# Redesigning a minibinder against a DUF3783 protein

The target is a DUF3783 domain-containing protein from Lachnospiraceae.

Target sequence: MEKKILYIHRKDVDKVNKVRGVAIIRKIRLLSAPEEEILSLPEDAELLKFIGFSPKEVGEFLTDLKKLGIRVDLKCMETEHNRDWSLLQLYKELEEEHQYMTARRQEQQNEENPS

Starting binder: MNKELVAIVLDFLDEMRHPFFSESDLLSFLGSMPELTEEDKQIIIDYYEKRNKKWKKYKKKKKKQ

Backbone model:
């Protein structure tokens, strides 16, 4: 299957251009979403979905992004489970897990630092 | 055992964080990697289950709403 990404950032056009540039160089197909779905997201929304990537290929792509100073918090693979989700549903699930995991990490750091 | 490939997969799971929302998604993902032995796959499954245990409980509660 051909490698594809869906990359959304509602505010940062320069970041969008850089992410898309890496994908173009690597011959990765760029997907788009309907404008009305993008507008349903928060104004600062950002997400990245990989389709048809192996774990190694994801790592290589993310390494290229890091070389450009780019980090994306909300990332996922397309699966049978999420394939038919709307963009808003995908974003909400990614954000909820990210917030849950971030809160859990903060609690762990506080426990390691009491003395 | 393919220690290098196992390490690559574990790093991938840590980086992506966002789960396969069912065990079947994880199993299908691992099945696409014939280089992994069944022992290697079990190590990855155990790691993922341990890491996401509380998250899965949280999601089950929210699903009832």
């Amino acid at each position: 299957m051909e490698k594809k990404i869906l990359y959304i950032h509602r505010k940062d056009v320069d970041k969008v251009n850089k992410v898309r540039g890496v994908a173009i160089i690597r011959k990765i197909r760029l997907l788009s979403a309907p404008e009305e779905e993008i507008l349903s997201l928060p104004e600062d929304a950002e997400l990245l979905k990989f389709i048809g990537f192996s774990p190694k290929e994801v790592g290589e792509f993310l390494t290229d992004l890091k070389k450009l100073g780019i980090r994306v918090d909300l990332k996922c693979m397309e699966t049978e489970h999420n394939r038919d989700w709307s963009l808003l549903q995908l974003y909400k699930e990614l954000e909820e897990e990210h917030q849950y995991m971030t809160a859990r990490r903060q609690e762990q750091q506080n426990e390691e630092n009491p003395s | 055992m393919n220690k290098e490939l196992v390490a690559i997969v574990l790093d991938f799971l840590d980086e992506m964080r966002h789960p396969f929302f069912s065990e079947s998604d994880l199993l299908s993902f691992l099945g696409s990697m014939p280089e992994l032995t069944e022992e290697d796959k079990q190590i990855i499954i155990d790691y993922y289950e341990k890491r996401n245990k509380k998250w899965k409980k949280y999601k089950k509660k929210k699903k009832k709403q």

All structures and binding outcomes here are computed, and none has been checked by experiment.

## Arg17→Glu + Asp25→Thr

Arg17→Glu + Asp25→Thr is predicted to weaken binding relative to the starting binder. Binder Arg17, in a loop, lies near target Arg105, and binder Asp25, in helix 2, near target Glu80. Removing these like-charge pairings looks attractive, but the candidate cannot be placed reliably, so the contacts offer no explanation. The starting binder remains the working design.

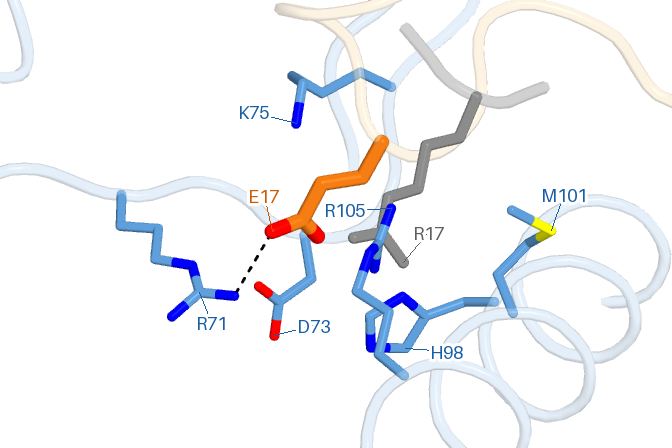
Arg17→Glu, with the old side chain gray, the new one orange, and target residues including Lys75, His98 and Arg105 blue. Here and below, any dashes link polar atoms that lie close in one sampled model; some don't hold up in repeat predictions, and the text doesn't count them.

## Ile8→Glu + Phe20→His

Once Ile8→Glu + Phe20→His is made, the binder is expected to grip the target more loosely than the working design does. Binder Ile8, in helix 1, only grazes target Pro55 and Lys56, while binder Phe20, in the loop, brushes target Thr79. The candidate has no dependable binding geometry, and neither replacement can be singled out. Both are dropped.

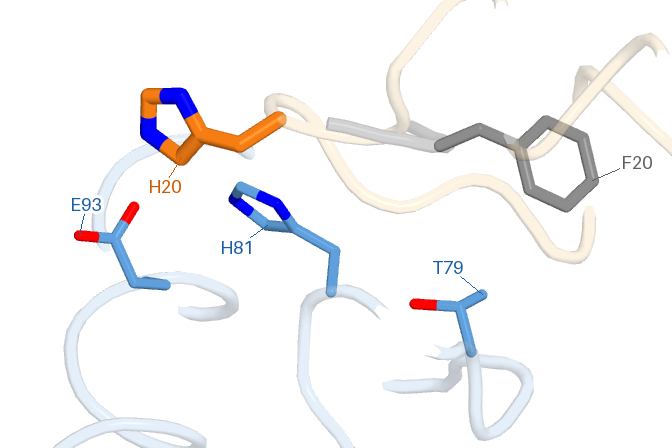
Phe20→His, overlaid on the earlier pose, with target Thr79, His81 and Glu93.

## His18→Phe

Here's what His18→Phe does to this binder: it leaves predicted affinity about unchanged. Either ring at this loop position rests against target Leu94 and Glu97, but phenylalanine cannot keep histidine's hydrogen bond to that glutamate. Elsewhere, binder Glu15 loses packing with target Lys75, and binder Asp25 no longer sits close to target Glu80. These changes may be minor or may cancel. His18 stays.

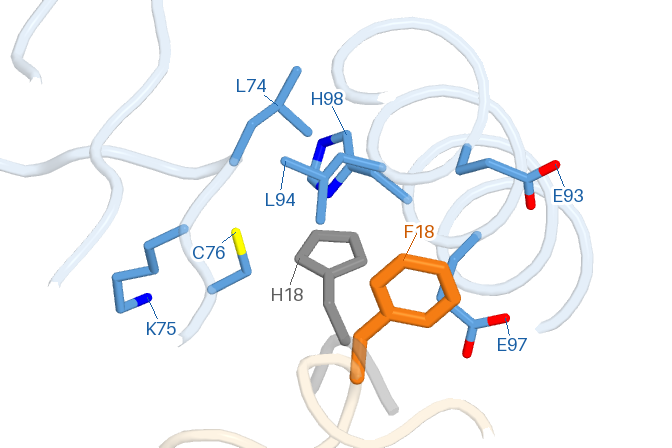
His18→Phe among target residues including Leu94, Glu97 and His98.

## Lys54→Trp

Lys54→Trp weakens modelled binding. Binder Lys54, in helix 3, just reaches target Tyr100. An indole could in principle stack there, but no trustworthy complex emerges and the cause is unclear. The lysine stays.

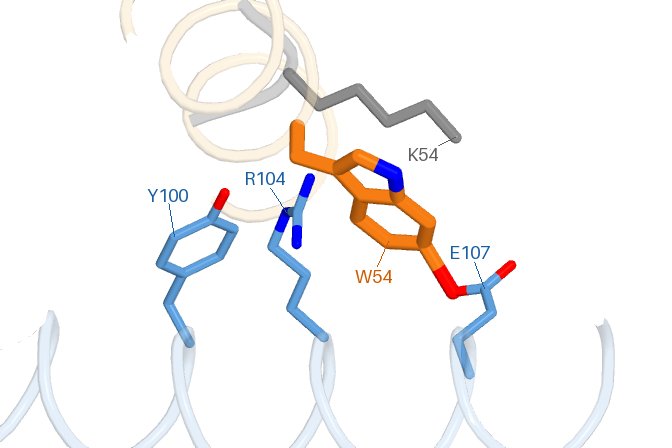
Lys54→Trp with target Tyr100, Arg104 and Glu107.

## Met16→Ile + Phe20→Thr

With Met16→Ile + Phe20→Thr in place, the binder is predicted to hold the target more tightly. In the binder's loop, Ile16 keeps methionine's contacts with the target strand from Lys75 to Met77, though it loses target Phe50. Where Phe20 hardly engaged, Thr20 nestles against target Cys76, Trp85, Leu90 and Leu94, and its backbone hydrogen-bonds to target Asn82.

The smaller residue probably lets the loop settle onto this hydrophobic patch, although the replacements are not tested separately. The like-charge pairings at binder Arg17 and Asp25 also disappear. This becomes the working design.

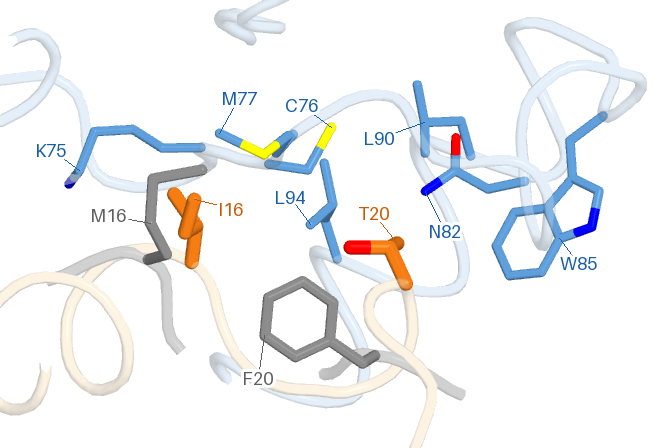
Met16→Ile + Phe20→Thr, with the old binder overlaid on the new pose, beside target Cys76, Asn82, Trp85, Leu90 and Leu94.

## Phe12→Tyr

The effect of Phe12→Tyr is to lower computed affinity. Binder Phe12, in helix 1, lies against target Pro55, Val58 and Met77. The candidate's placement is uncertain, but this nonpolar patch may lack either room or a hydrogen-bond partner for the added hydroxyl. Phe12 is retained.

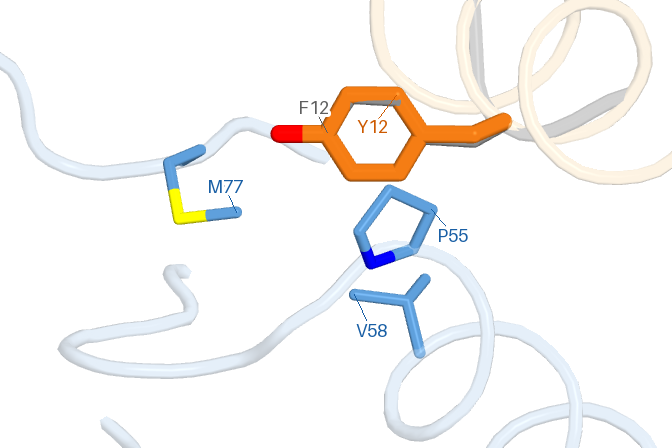
Phe12→Tyr with target Pro55, Val58 and Met77.

## Ile8→Tyr + Pro19→Tyr

Ile8→Tyr + Pro19→Tyr greatly weakens predicted binding. In the working design, Ile8 rests on target Pro55 and Lys56, and the loop's Pro19 on target Glu93 and Glu97. No convincing complex survives the change. Crowding by either large ring is plausible, but the blame cannot be divided, and neither is kept.

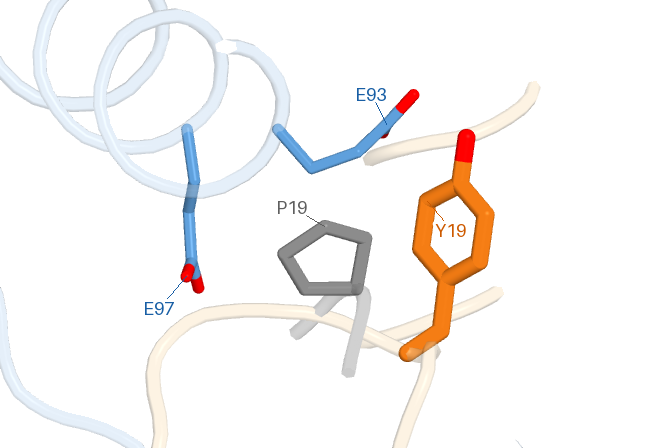
Pro19→Tyr, overlaid on the earlier pose, with target Glu93 and Glu97.

## Ile8→Leu + Arg51→Lys

After Ile8→Leu + Arg51→Lys, the binder is expected to hold the target more loosely. Binder Leu8 still meets target Pro55 and Lys56, and Lys51, in binder helix 3, skims target Met101 as arginine does. The contacts do not explain the loss, and the pair is set aside.

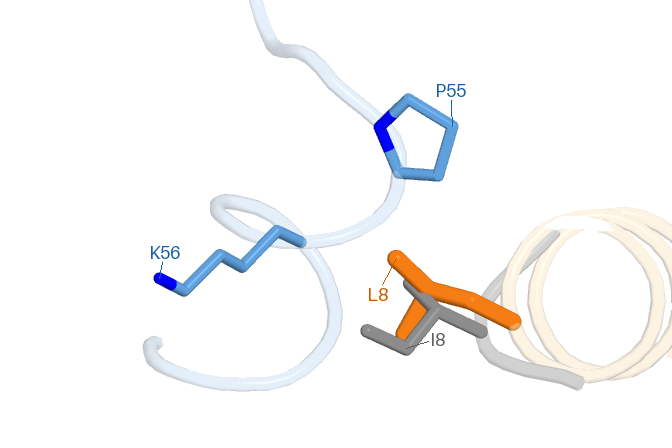
Ile8→Leu with target Pro55 and Lys56.

## Pro19→Ser + Tyr58→Trp

Here's what Pro19→Ser + Tyr58→Trp does: it raises predicted affinity. Proline can pack against the target's glutamates but cannot donate a hydrogen bond. Serine brings a hydroxyl and a backbone NH, and binder Ser19 uses both to bond to target Glu97, while also bonding to the backbone of target Glu93.

In binder helix 3, Trp58 keeps tyrosine's contact with target Tyr100 and extends to Gln99 beside it. Binder Arg17 also gains a backbone-to-backbone hydrogen bond with target Lys75. Either replacement could drive the gain, and both enter the working design.

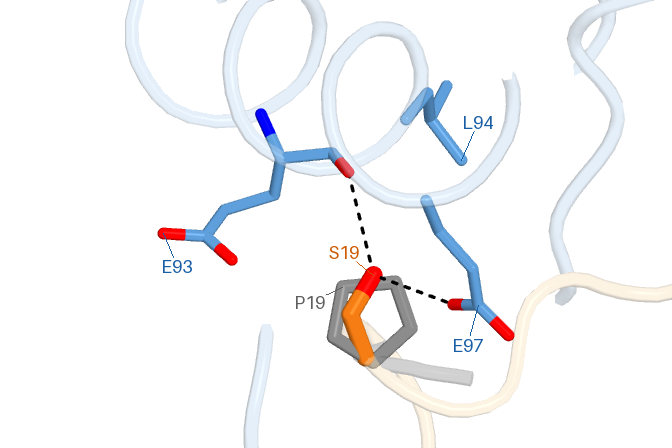
Pro19→Ser with target Glu93, Leu94 and Glu97.

## His18→Asn

His18→Asn improves computed binding. Both residues hydrogen-bond to target Glu97 through the binder's backbone, and some neighbouring contacts actually disappear, including the bond between binder Arg17 and target Lys75. The contacts therefore do not account for the gain; perhaps asparagine better suits the loop's conformation. Asn18 is carried forward.

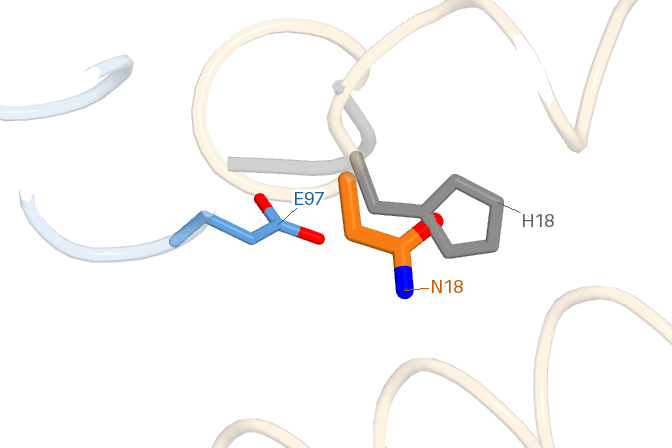
His18→Asn beside target Glu97.

## Trp55→His

Once Trp55→His is made, the modelled grip is looser than the working design's. Binder Trp55, in helix 3, covers target Glu96, Glu97 and Tyr100. Histidine keeps these partners and adds a hydrogen bond to Glu96, but binder Lys59 loses its salt bridge with target Glu93. The new bond may not repay that loss and the reduced nonpolar surface. Trp55 stays.

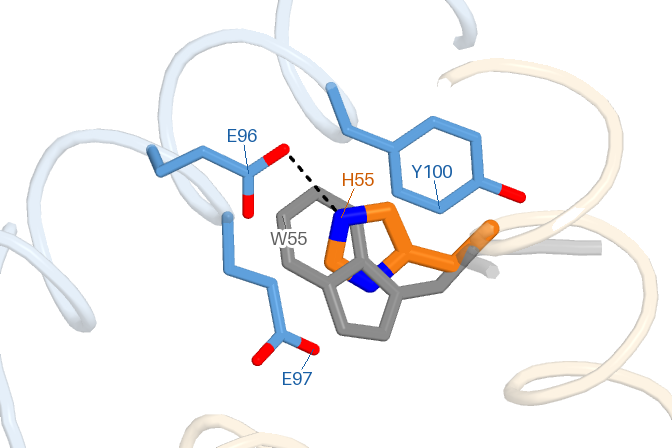
Trp55→His with target Glu96, Glu97 and Tyr100.

## Glu15→Arg + Ile16→Glu + Asn18→Asp

Taken together, Glu15→Arg + Ile16→Glu + Asn18→Asp sharply lowers predicted affinity. The candidate cannot be positioned with confidence, but the old contacts suggest why it suffers. Binder Glu15, ending helix 1, forms a salt bridge with target Lys75, which arginine would repel. Binder Glu16 would put a charge where isoleucine meets target Cys76, and binder Asp18 would bring an acid beside target Glu97. None is kept.

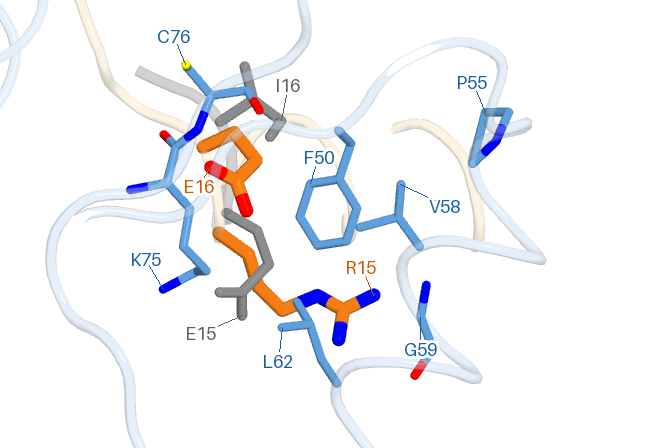
Glu15→Arg + Ile16→Glu, overlaid on the earlier pose, with target residues including Phe50, Leu62, Lys75 and Cys76.

## Ile16→Thr

Ile16→Thr is predicted to weaken binding. Threonine still touches target Cys76, and binder Arg17 and Thr20 gain hydrogen bonds to target His98 and Thr79, respectively. Since both side chains are β-branched, the loss suggests that this position needs greater nonpolar bulk. Ile16 remains.

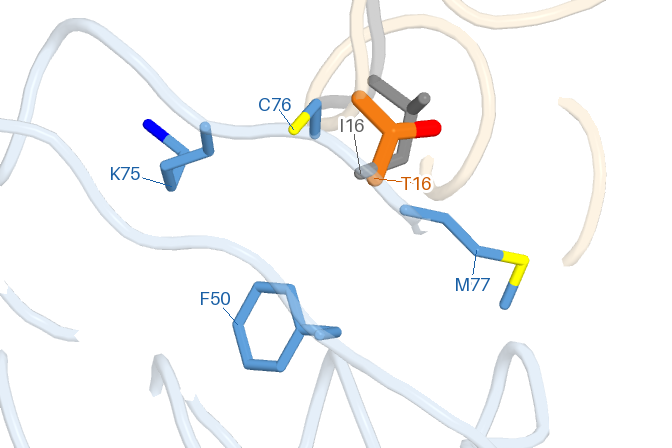
Ile16→Thr with target Phe50, Lys75, Cys76 and Met77.

## Asn18→Gly + Trp58→Lys

With Asn18→Gly + Trp58→Lys, the binder is expected to grip less firmly. Binder Gly18 preserves the backbone bond to target Glu97, while binder Lys58 reaches target Tyr100 but loses Gln99. A floppier loop or the missing indole could outweigh the hydrogen bonds gained at binder Arg17. The working design is unchanged.

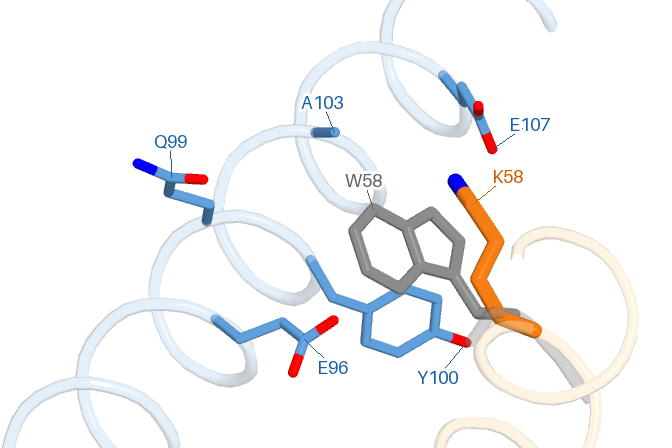
Trp58→Lys with target residues including Glu96, Gln99 and Tyr100.

## Trp55→Phe + Lys59→Arg + Lys63→Arg

Here's what Trp55→Phe + Lys59→Arg + Lys63→Arg does: it raises modelled affinity. All sit in binder helix 3, facing an acidic target helix. Phe55 preserves tryptophan's packing against target Glu96, Glu97 and Tyr100. Arg59 keeps the salt bridge to target Glu93 and adds one to Glu96, which Arg63 also bridges, where Lys63 had no lasting contact.

The broad guanidinium groups plausibly engage these carboxylates better, though no replacement is isolated and loop contacts shift too. All three join the working design.

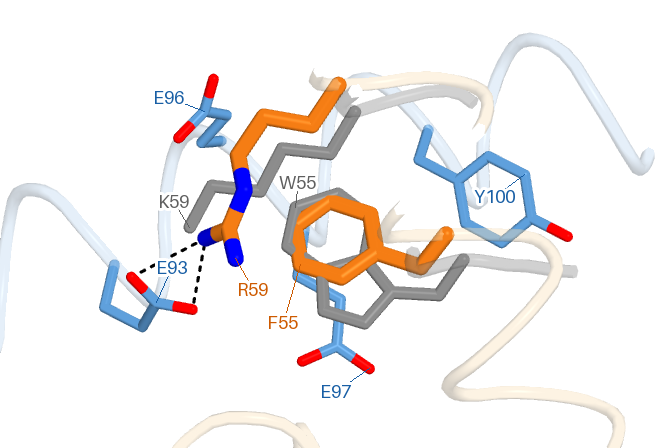
Trp55→Phe + Lys59→Arg with target Glu93, Glu96, Glu97 and Tyr100.

## Phe21→Met + Asp25→Asn

Phe21→Met + Asp25→Asn severely weakens predicted binding. Binder Phe21, in the loop, spans target Met77 and Thr79, whereas methionine reaches only Thr79. Binder Asn25 keeps aspartate's hydrogen bond and packing with that threonine, but binder Glu15 and Arg17 lose hydrogen bonds. The missing ring may unsettle the loop, although the lost charge could also matter. Both replacements are dropped.

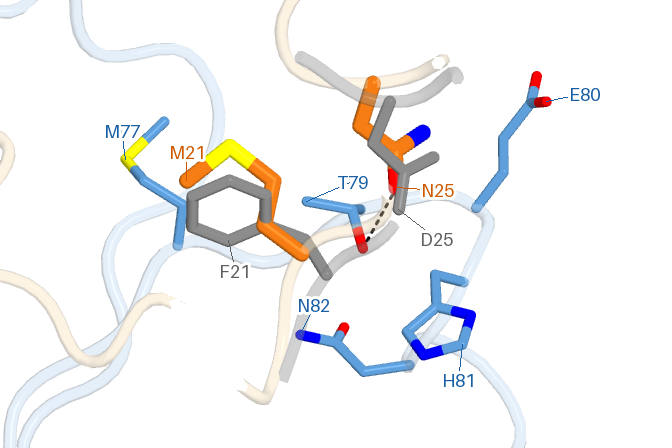
Phe21→Met + Asp25→Asn with target residues including Met77, Thr79 and Glu80.

## Phe12→Met + Arg17→Ser

Once Phe12→Met + Arg17→Ser is made, the predicted grip tightens. Binder Met12 keeps target Pro55 and Val58 but gives up Met77, which binder Ile16 now contacts along with target Phe50. Binder Ser17 sheds arginine's contacts with target Asp73, Leu94 and His98, yet retains the backbone pairing with target Lys75, rests against Cys76 and hydrogen-bonds to Glu97.

A short polar residue may fit more neatly between the target's strand and helix, though flexible methionine could contribute as well. Both are carried forward.

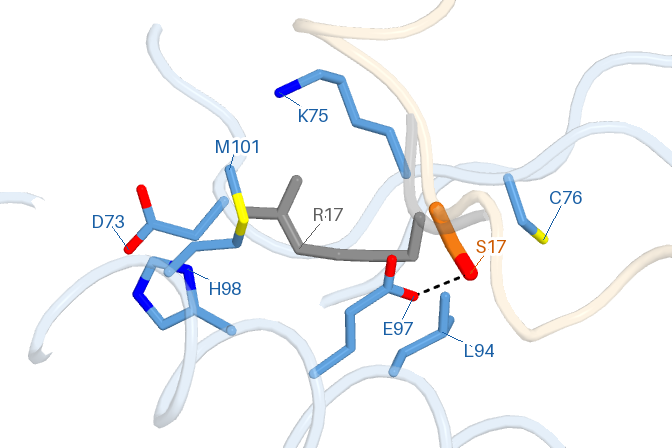
Arg17→Ser with target residues including Lys75, Cys76, Glu97 and His98.

## Ser17→Lys + Phe55→Val

The effect of Ser17→Lys + Phe55→Val is to lower expected affinity. Binder Lys17 keeps the backbone pairing and lies along target Leu94, Glu97 and His98, but lacks serine's hydrogen bond to Glu97. Binder Val55 keeps target Glu97 and Tyr100 but loses Glu96. Either loss could be responsible, and neither replacement is adopted.

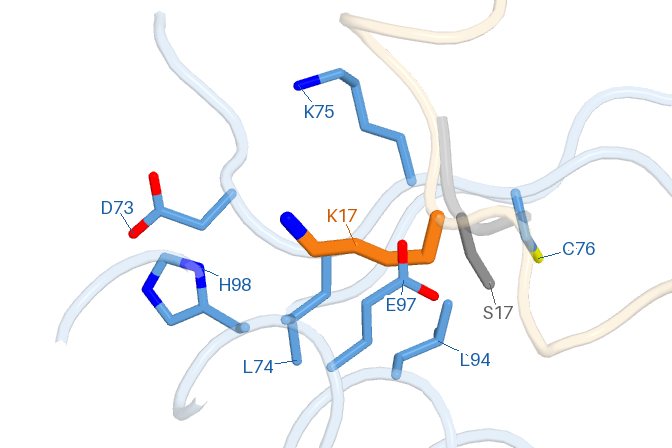
Ser17→Lys with target residues including Lys75, Leu94, Glu97 and His98.

## The final design

The best design overall is the working design reached with Phe12→Met + Arg17→Ser. It is predicted to bind far better than the start, with a confidently modelled interface. In full, it carries Phe12→Met + Met16→Ile + Arg17→Ser + His18→Asn + Pro19→Ser + Phe20→Thr + Trp55→Phe + Tyr58→Trp + Lys59→Arg + Lys63→Arg.

Final sequence: MNKELVAIVLDMLDEISNSTFSESDLLSFLGSMPELTEEDKQIIIDYYEKRNKKFKKWRKKKRKQ

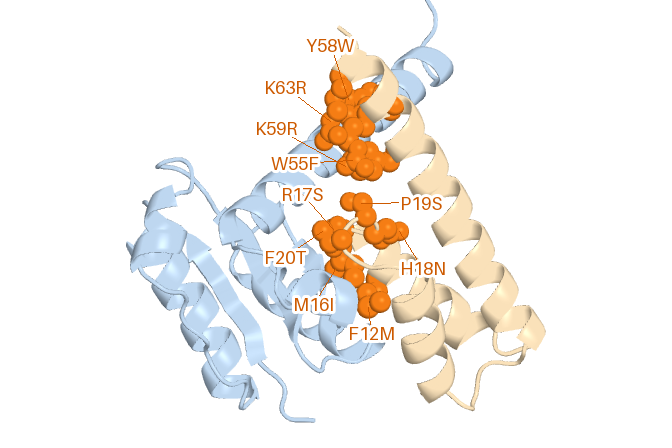
The final complex, with the target pale blue, the binder pale orange, and side chains that differ from the start as orange spheres.

## What this target wants from a binder

The predictions favor nonpolar side chains at binder positions 8, 12 and 16, covering target Phe50, Pro55, Val58 and Met77, with binder Glu15 paired to target Lys75.

In the binder's loop, they favor compact polar residues. Ser17 pairs with the target strand and joins Asn18 and Ser19 in hydrogen-bonding to target Glu97. Binder Thr20 fits against target Trp85, Leu90 and Leu94, while the aromatic binder Phe21 covers target Met77 and Thr79.

Along binder helix 3, they favor hydrophobic rings at 55 and 58 against target Tyr100, and arginines at 59 and 63 facing the target's Glu93 and Glu96 patch.

They argue against tyrosine at binder position 12, a polar residue at 16, tryptophan at 54 and histidine at 55. Less certainly, because the evidence comes from combined replacements, they discourage reversing the charge at 15, placing bulky rings at 8 or 19, and removing the rings at 21, 55 or 58.